Nanobody mutants against a Streptomyces TetR family regulator

The target is a TetR family transcriptional regulator C-terminal domain-containing protein from Streptomyces.

Target sequence: MNGSEASIGCLQTSTATVPARMVASRQALLTFAMDFAAEQTTRRISRSLEELGDPPHPRDVLRLTLTEMLPLHADARATSRMNAAYVVEALHDEKVFARTRDAMAQGRLQIEQLIRQAIVDGHIDSTRDPATETNLLLALTGFATLIELNVIDPRDALKAVDQHLDRLFG

Starting nanobody, numbered sequentially along the chain: QVQLVESGGGLVQAGGSLRLSCVVSGSIFKLDIKGWYRQAPGKQRELVAAIFVGGNTKYVDSVKGRFTISKDNAKKTVYLQMNSLKPEDTADYFCNLSPIIPGLPDVWGQGTQVTVSS

Here is the predicted structure of the unmutated complex.
């Protein structure tokens, strides 16, 4: 369940000195980082959001979603590194794991529903499998690691995203 | 930080109507799936209605034809018009925003109680 916002809202405001064994502060720091990342994403895309139609075209929604999940510029890199730290922490903390899994699964489900509707609306060929196409789109977020390690140029990652979306909607 | 404030709940006779409102601050809103969920005592929370990013809606079968979800992008407000209310609609009703961008957390309101008396 997504009732953890109550515990998130209980962040301590007094910070003089906190002993190393105060485990609650670790969870509070991770919660703060997650909220911060969400806030930064909101700011980054506000201009792009104004340019979207109502309802927005599904290709535009998917492109914005994928490019926001990639470290294409300095502030997006900070978010990407924070997300990577979450995944590592999730492997060692059951509450972090559950929250991370739930947030990722919800986004995946929403993308699949968008693709299902795009098929109904004739934007995507009806022979495409929505679940498979969703997984392929999310696999493109794997570019984040390659970009961070300078294995590929961010422009090459964007080109691949655009080519894939053109193929999906073509 | 994103906050959701529900209003419009209360006590109503069977066959009556209520309109729930959910005012949202600090969200992307346009890229969020807007939803209403409900939880009756001793039961799991269930989806009642949703507006997806693409504009399409979904309703649980038990409310189809009686409930209507809508939104106002300028006011960042989600509504649930509930008509022909039945005692089995009695529950706490929660507003939810579910971002389409994976990894961003869902946001929930505190809920508003709807009680339908026979």
């Amino acid at each position: 369940m997504n009732g953890s916002e109550a515990s998130i809202g209980c962040l301590q405001t007094s910070t003089a000195t906190v002993p190393a064994r105060m485990v609650a502060s670790r969870q509070a720091l991770l919660t703060f980082a997650m909220d911060f990342a969400a806030e930064q994403t909101t700011r980054r895309i506000s201009r792009s959001l104004e340019e979207l139609g109502d309802p927005p075209h599904p290709r535009d929604v998917l492109r914005l979603t994928l490019t926001e999940m990639l470290p294409l510029h300095a502030d997006a890199r900070a978010t990407s590194r924070m997300n990577a730290a979450y995944v590592v922490e999730a492997l060692h903390d059951e509450k972090v794991f559950a929250r991370t899994r739930d947030a990722m699964a919800q986004g995946r489900l929403q993308i699949e529903q968008l693709i299902r509707q795009a098929i109904v609306d004739g934007h995507i060929d009806s022979t495409r499998d929505p679940a498979t196409e969703t997984n392929l789109l999310l696999a493109l977020t794997g570019f984040a690691t390659l970009i961070e390690l300078n294995v590929i140029d961010p422009r090459d990652a964007l080109k691949a995203v655009d080519q894939h979306l053109d193929r999906l909607f073509g | 930080q994103v906050q959701l404030v529900e209003s419009g709940g209360g006590l109503v006779q069977a066959g009556g109507s209520l309109r729930l409102s959910c005012v949202v601050s600090g969200s992307i809103f346009k890229l969020d799936i807007k939803g209403w969920y409900r939880q009756a005592p001793g039961k799991q929370r269930e989806l009642v209605a949703a507006i997806f990013v693409g504009g399409n809606t979904k309703y649980v079968d038990s409310v189809k034809g009686r409930f209507t979800i809508s939104k106002d992008n300028a006011k960042k407000t989600v509504y649930l018009q509930m008509n022909s209310l039945k005692p089995e609609d009695t529950a706490d009703y929660f507003c939810n925003l579910s971002p389409i961008i994976p990894g961003l957390p869902d946001v929930w309101g505190q809920g508003t109680q709807v009680t339908v008396s026979s």

All structures and binding effects here are computed, and none has been tested by experiment.

The first mutant carries V53L in CDR2, and predicted affinity is much lower. The nanobody's Val53 rests against the target's Val61, whereas with leucine the complex cannot be modelled with confidence. The longer side chain may not fit here. The starting design remains the running best.

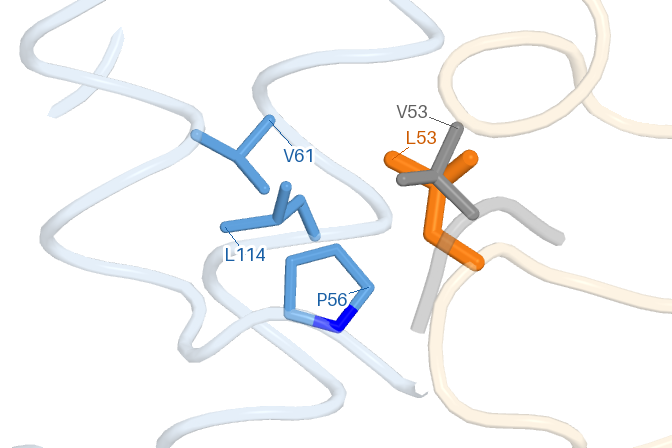
V53L beside the target's Pro56, Val61 and Leu114, with the old side chain gray, the new one orange and target residues blue. These views use one predicted model apiece and draw its polar contacts as dashes; some don't hold up in repeat predictions, and the text doesn't count them.

With L31I in CDR1, computed binding goes down. The binder's Leu31 lies on a hydrophobic patch formed by the target's Leu49, Val61 and Leu64, and isoleucine misses Leu64, perhaps because it branches closer to the backbone. Contacts appear elsewhere, but framework Lys71 loses its salt bridge to the target's Asp54. Leucine stays.

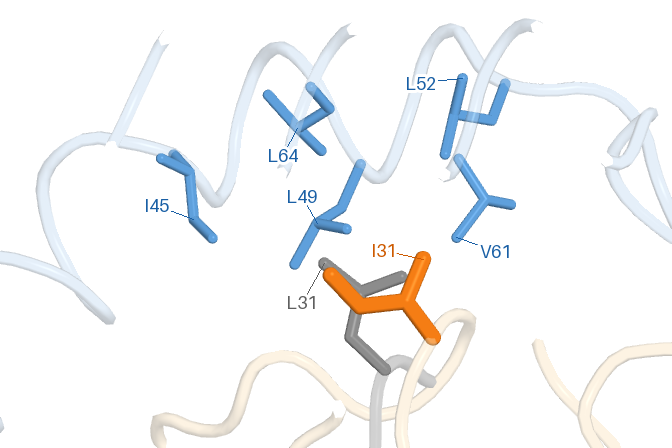
L31I with the target's Ile45, Leu49, Leu52, Val61 and Leu64.

I101F, in CDR3, leaves predicted affinity about the same. The binder's Ile101 touches the target's Thr65, and phenylalanine keeps that contact while extending to Glu68. There seems to be room for a ring, though no clear benefit, and the mutation is not kept.

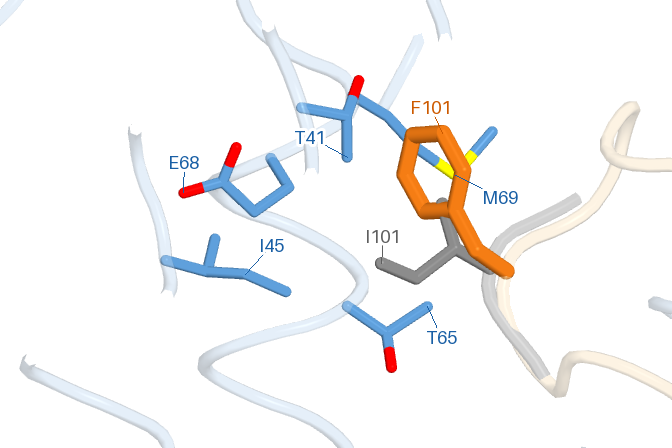
I101F with the target's Thr41, Ile45, Thr65, Glu68 and Met69.

The next mutant pairs G55T in CDR2 with P105V in CDR3, and the modelled interface deteriorates. The binder's Gly55 only grazes the target's Pro55, as its Pro105 does the target's Ala38, and the mutant has no reliable placement. Glycine and proline both influence loop shape, so either replacement could disturb the backbone. Both are dropped.

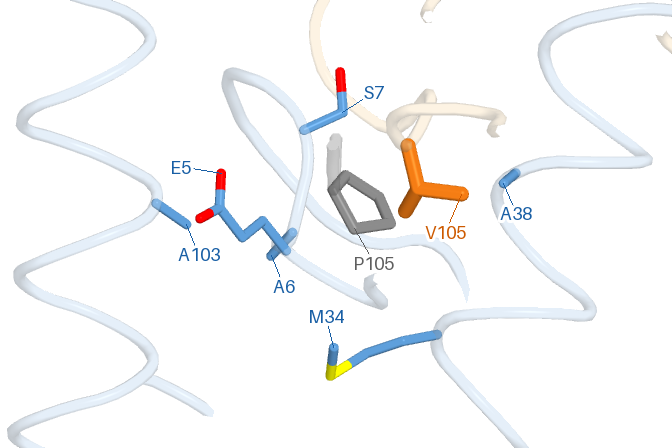
P105V with nearby target residues, including Met34, Ala38 and Ala103.

I100V, in CDR3, is expected to hurt badly. The binder's Ile100 nestles among the target's Val61, Gln110, Ile111 and Leu114, and with valine the binding mode becomes uncertain. Valine is just one methylene smaller, which suggests that this largely hydrophobic site needs a close fit. Isoleucine stays.

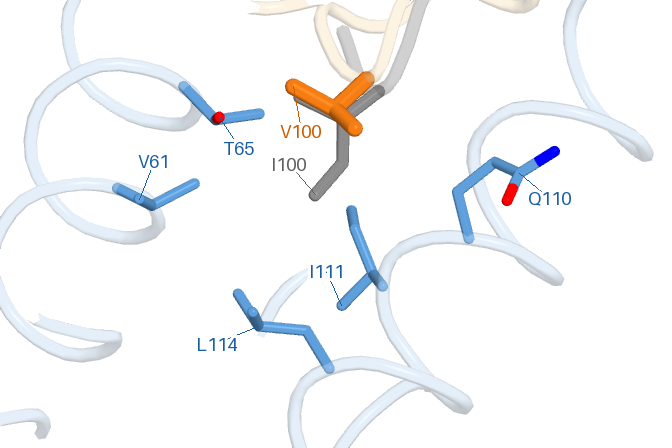
I100V laid onto the earlier design's pose, with the target's Val61, Thr65, Gln110, Ile111 and Leu114.

For D106S, also in CDR3, predicted affinity is higher. The binder's Asp106 hardly meets the target's Gln106, but serine hydrogen-bonds to it, and the binder's Ser98 settles against the same glutamine. A small neutral hydroxyl probably suits this amide better than a carboxylate, which is costly to strip of water. This mutant becomes the running best.

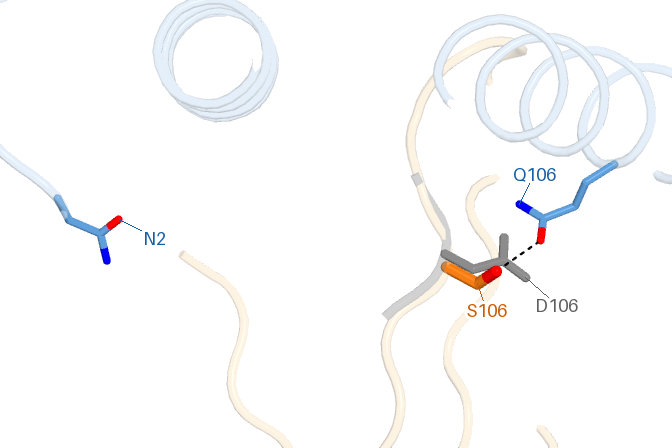
D106S with the target's Asn2 and Gln106.

Combining K30W in CDR1 with P105S in CDR3 sends computed binding sharply down. In the running best, Lys30 hydrogen-bonds to the backbone of the target's Leu49 and Leu52, while Pro105 only brushes the target's Gln106. The mutant yields no trustworthy complex. Tryptophan is unlikely to reproduce the bonds of a flexible amine, though losing proline may also matter. Neither mutation is kept.

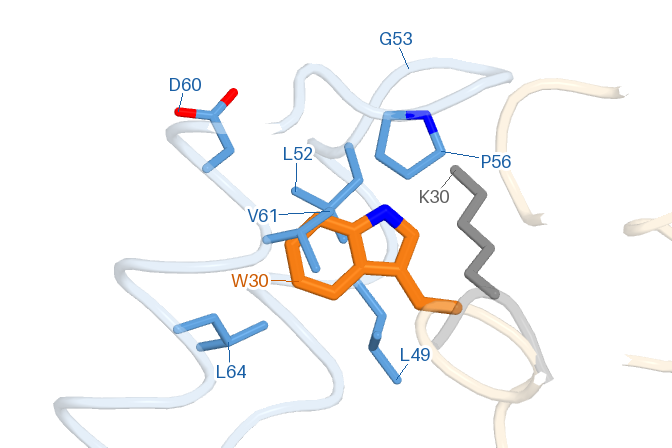
K30W laid onto the earlier design's pose, with target residues including Leu49, Leu52 and Gly53.

With V53I in CDR2 and I100L in CDR3, the modelled interface deteriorates severely. The binder's residue 53 leaves the target's Val61 and only skims Pro55. Leu100 still touches the target's Gln110 and Ile111 but loses Val61, Leu114 and a backbone hydrogen bond to Gln110. The binder's Lys30 hydrogen bonds and Lys71 salt bridge also disappear. The blame cannot be divided, but with the earlier single mutants this suggests that both positions are sensitive to shape. The pair is discarded.

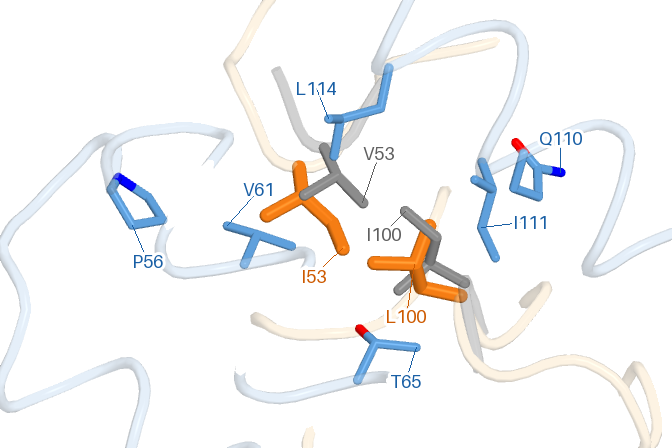
V53I and I100L with target residues including Val61, Gln110, Ile111 and Leu114.

K30N on its own gives much lower predicted affinity. Asparagine lies against the target's Leu49 without lysine's hydrogen bonds to the Leu49 and Leu52 backbone. New contacts from the binder's Ile28 to the target's Ser46, and from Ile101 to Met69, do not compensate. Lysine's reach and charge probably suit these backbone carbonyls, and it is retained.

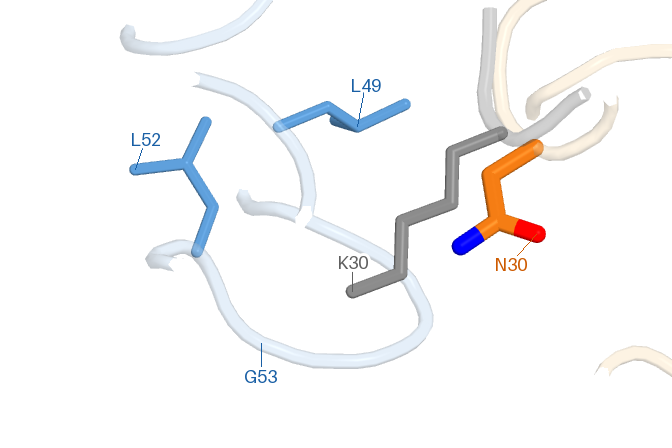
K30N with the target's Leu49, Leu52 and Gly53.

F52R, in CDR2, is expected to hurt a great deal. The binder's Phe52 leans on the target's Gln113, and with arginine no dependable arrangement emerges. A flexible, charged side chain may be a poor substitute for a flat ring against this helix. The running best is unchanged.

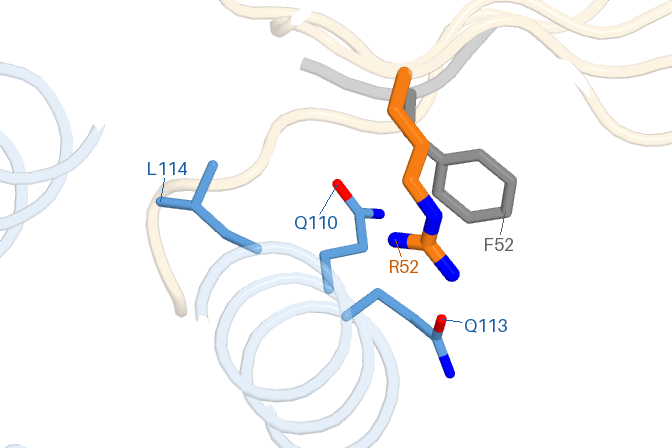
F52R laid onto the earlier design's pose, with the target's Gln110, Gln113 and Leu114.

When I28V in CDR1 is joined by I101L in CDR3, computed binding goes up. The binder's Val28 keeps the target's Leu49 but gives up Thr42 and Ile45. Leu101 adds the target's Ile45 and Leu64 to the existing Thr65 contact. The binder's Leu31 and Pro102 also gain contacts, while Gln1, Ser98 and Ile100 lose some. Leucine may fill the hydrophobic surface between the helices better, but neither mutation is tested alone. Both enter the running best.

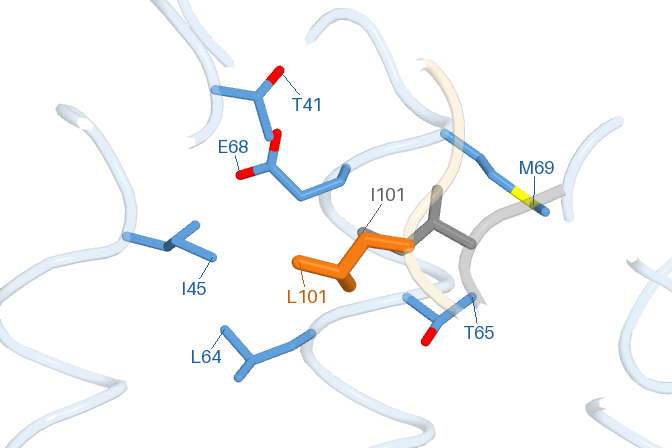
I101L with target residues including Ile45, Leu64 and Thr65.

The CDR3 pair S98Q and P102V makes predicted affinity far lower. Where the binder's Ser98 scarcely reaches the target's Gln110, glutamine hydrogen-bonds to it and touches Gln106. Val102 trades proline's contacts with the target's Thr65 and Glu68 for Met104 and Gly107, keeping Met69. The neighbouring Leu101 comes away from the target's Ile45 and Leu64. Proline may hold the loop in shape, although either mutation could be responsible. Both are set aside.

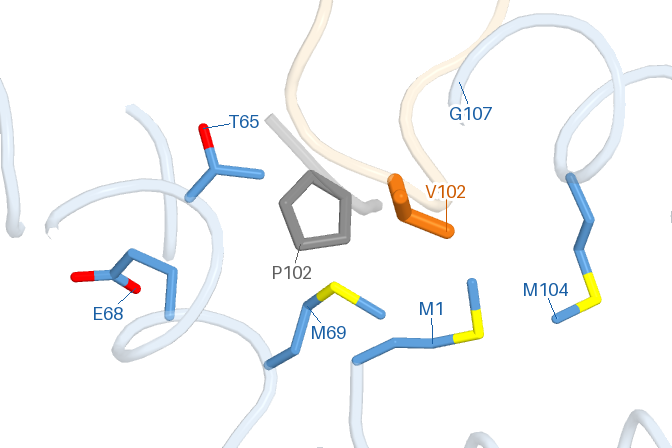
P102V with target residues including Thr65, Glu68, Met69, Met104 and Gly107.

Computed binding is essentially unchanged by G103F in CDR3. The binder's Gly103 makes only glancing contact with the target's Met34 and Ala38, while phenylalanine reaches Thr79 and Asn83. These polar partners may offer a ring little, and glycine stays.

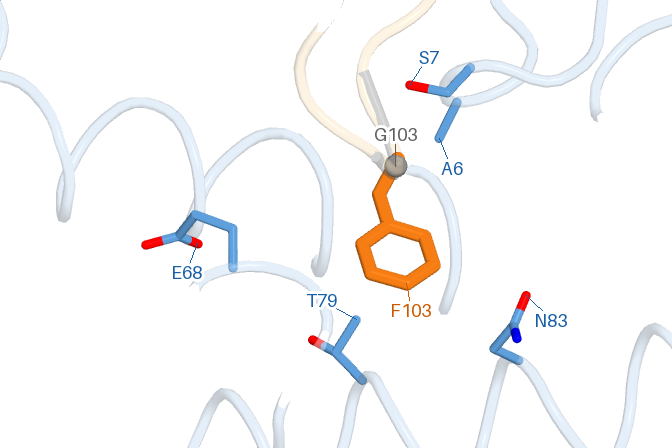
G103F with target residues including Glu68, Thr79 and Asn83.

With L104M in CDR3, the modelled interface deteriorates sharply. The binder's Leu104 sits against the target's Ala38 and Thr41, and methionine keeps only Ala38. The binder's Leu101 also loses the target's Ile45 and Leu64, and Pro102 loses Glu68. Branched leucine may brace the loop in a way that flexible methionine cannot, so it is retained.

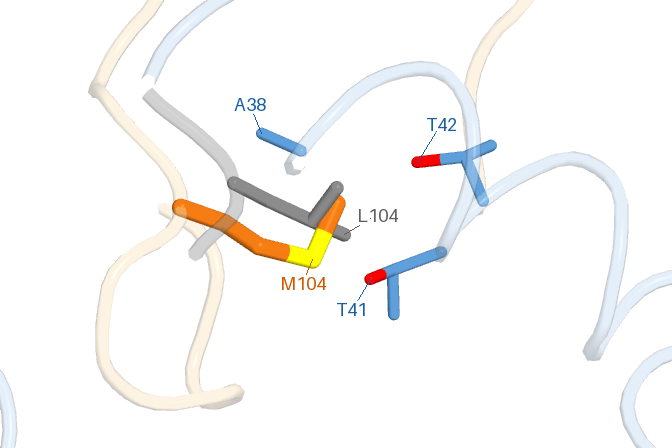
L104M with the target's Ala38, Thr41 and Thr42.

I33G, in CDR1, is expected to help. The binder's Ile33 presses on the target's Gln110, which glycine hardly touches, and the nanobody shifts position. Its Val53 leaves the target's Val61 and forms a backbone hydrogen bond to Gln110, and Phe52 gains the target's Leu109. Lys30 now rests on the target's Leu49 and loses its bond to Leu52, from which the binder's Leu31 also withdraws. Removing bulk plausibly lets CDR2 settle against the helix bearing Gln110. This mutant becomes the running best.

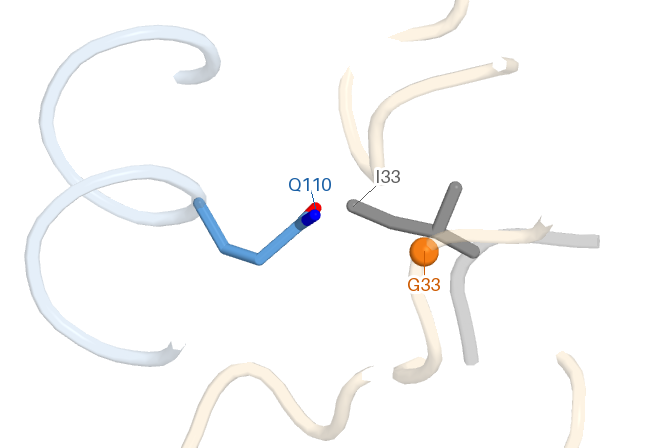
I33G with the target's Gln110.

For F52L in CDR2, predicted affinity is far lower. The binder's Phe52 spans the target's Leu109 and Gln113, whereas leucine finds no lasting contact. The hydrogen bonds from the binder's Val53 to the target's Gln110 and from Asn56 to Gln113 vanish, and restored contacts at Lys30 and Leu31 do not make up for them. Since arginine also fares poorly here, the aromatic ring itself seems important. Phenylalanine stays.

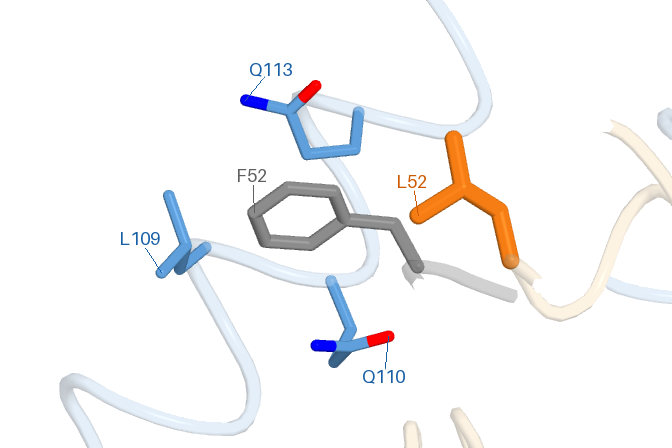
F52L with the target's Leu109, Gln110 and Gln113.

The best design overall carries I28V, I33G, I101L and D106S. Its interface is modelled with confidence, and its predicted affinity is far higher than that of the starting nanobody.

Final sequence: QVQLVESGGGLVQAGGSLRLSCVVSGSVFKLDGKGWYRQAPGKQRELVAAIFVGGNTKYVDSVKGRFTISKDNAKKTVYLQMNSLKPEDTADYFCNLSPILPGLPSVWGQGTQVTVSS

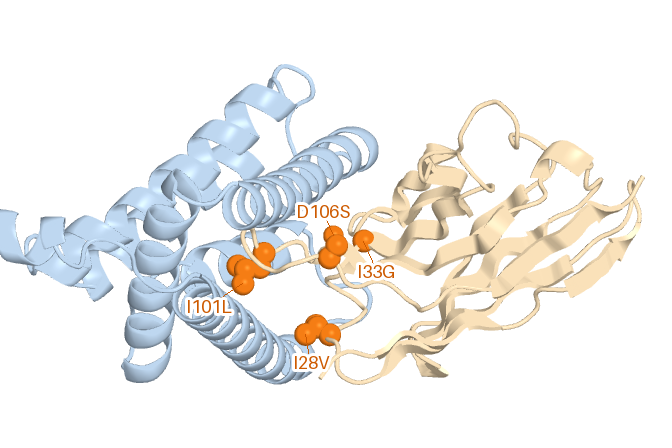
The whole final complex, with the target pale blue, the binder pale orange and side chains that differ from the start as orange spheres.

The predictions favor a binder that lays closely fitting hydrophobic side chains across the target's helices. In CDR3, that means Ile100 against the target's Gln110 and Ile111, Leu101 against Ile45, Thr65, Glu68 and Met69, Pro102 against Met69, Met104, Gly107 and Ile111, and Leu104 against Ala38. In CDR1, Val28 and Leu31 cover the patch around the target's Leu49, with the long Lys30 alongside. The support for Val28, Leu101 and Pro102 comes from paired mutations.

Along the target's glutamine-rich helix, the models favor an aromatic ring at binder position 52, minimal bulk at 33 and neutral hydrogen-bonding groups: serines at 98 and 106 near the target's Gln106, the Val53 backbone at Gln110, and Asn56 at Gln113.

The predictions argue against replacing the binder's Phe52 or Lys30, and against seemingly mild swaps at 31, 53, 100 and 104. Replacing its Pro102 or Pro105 also looks risky, though neither is changed alone. Rings at 101 and 103 are tolerated without computed gain, so fit appears to matter more to this target than added contact.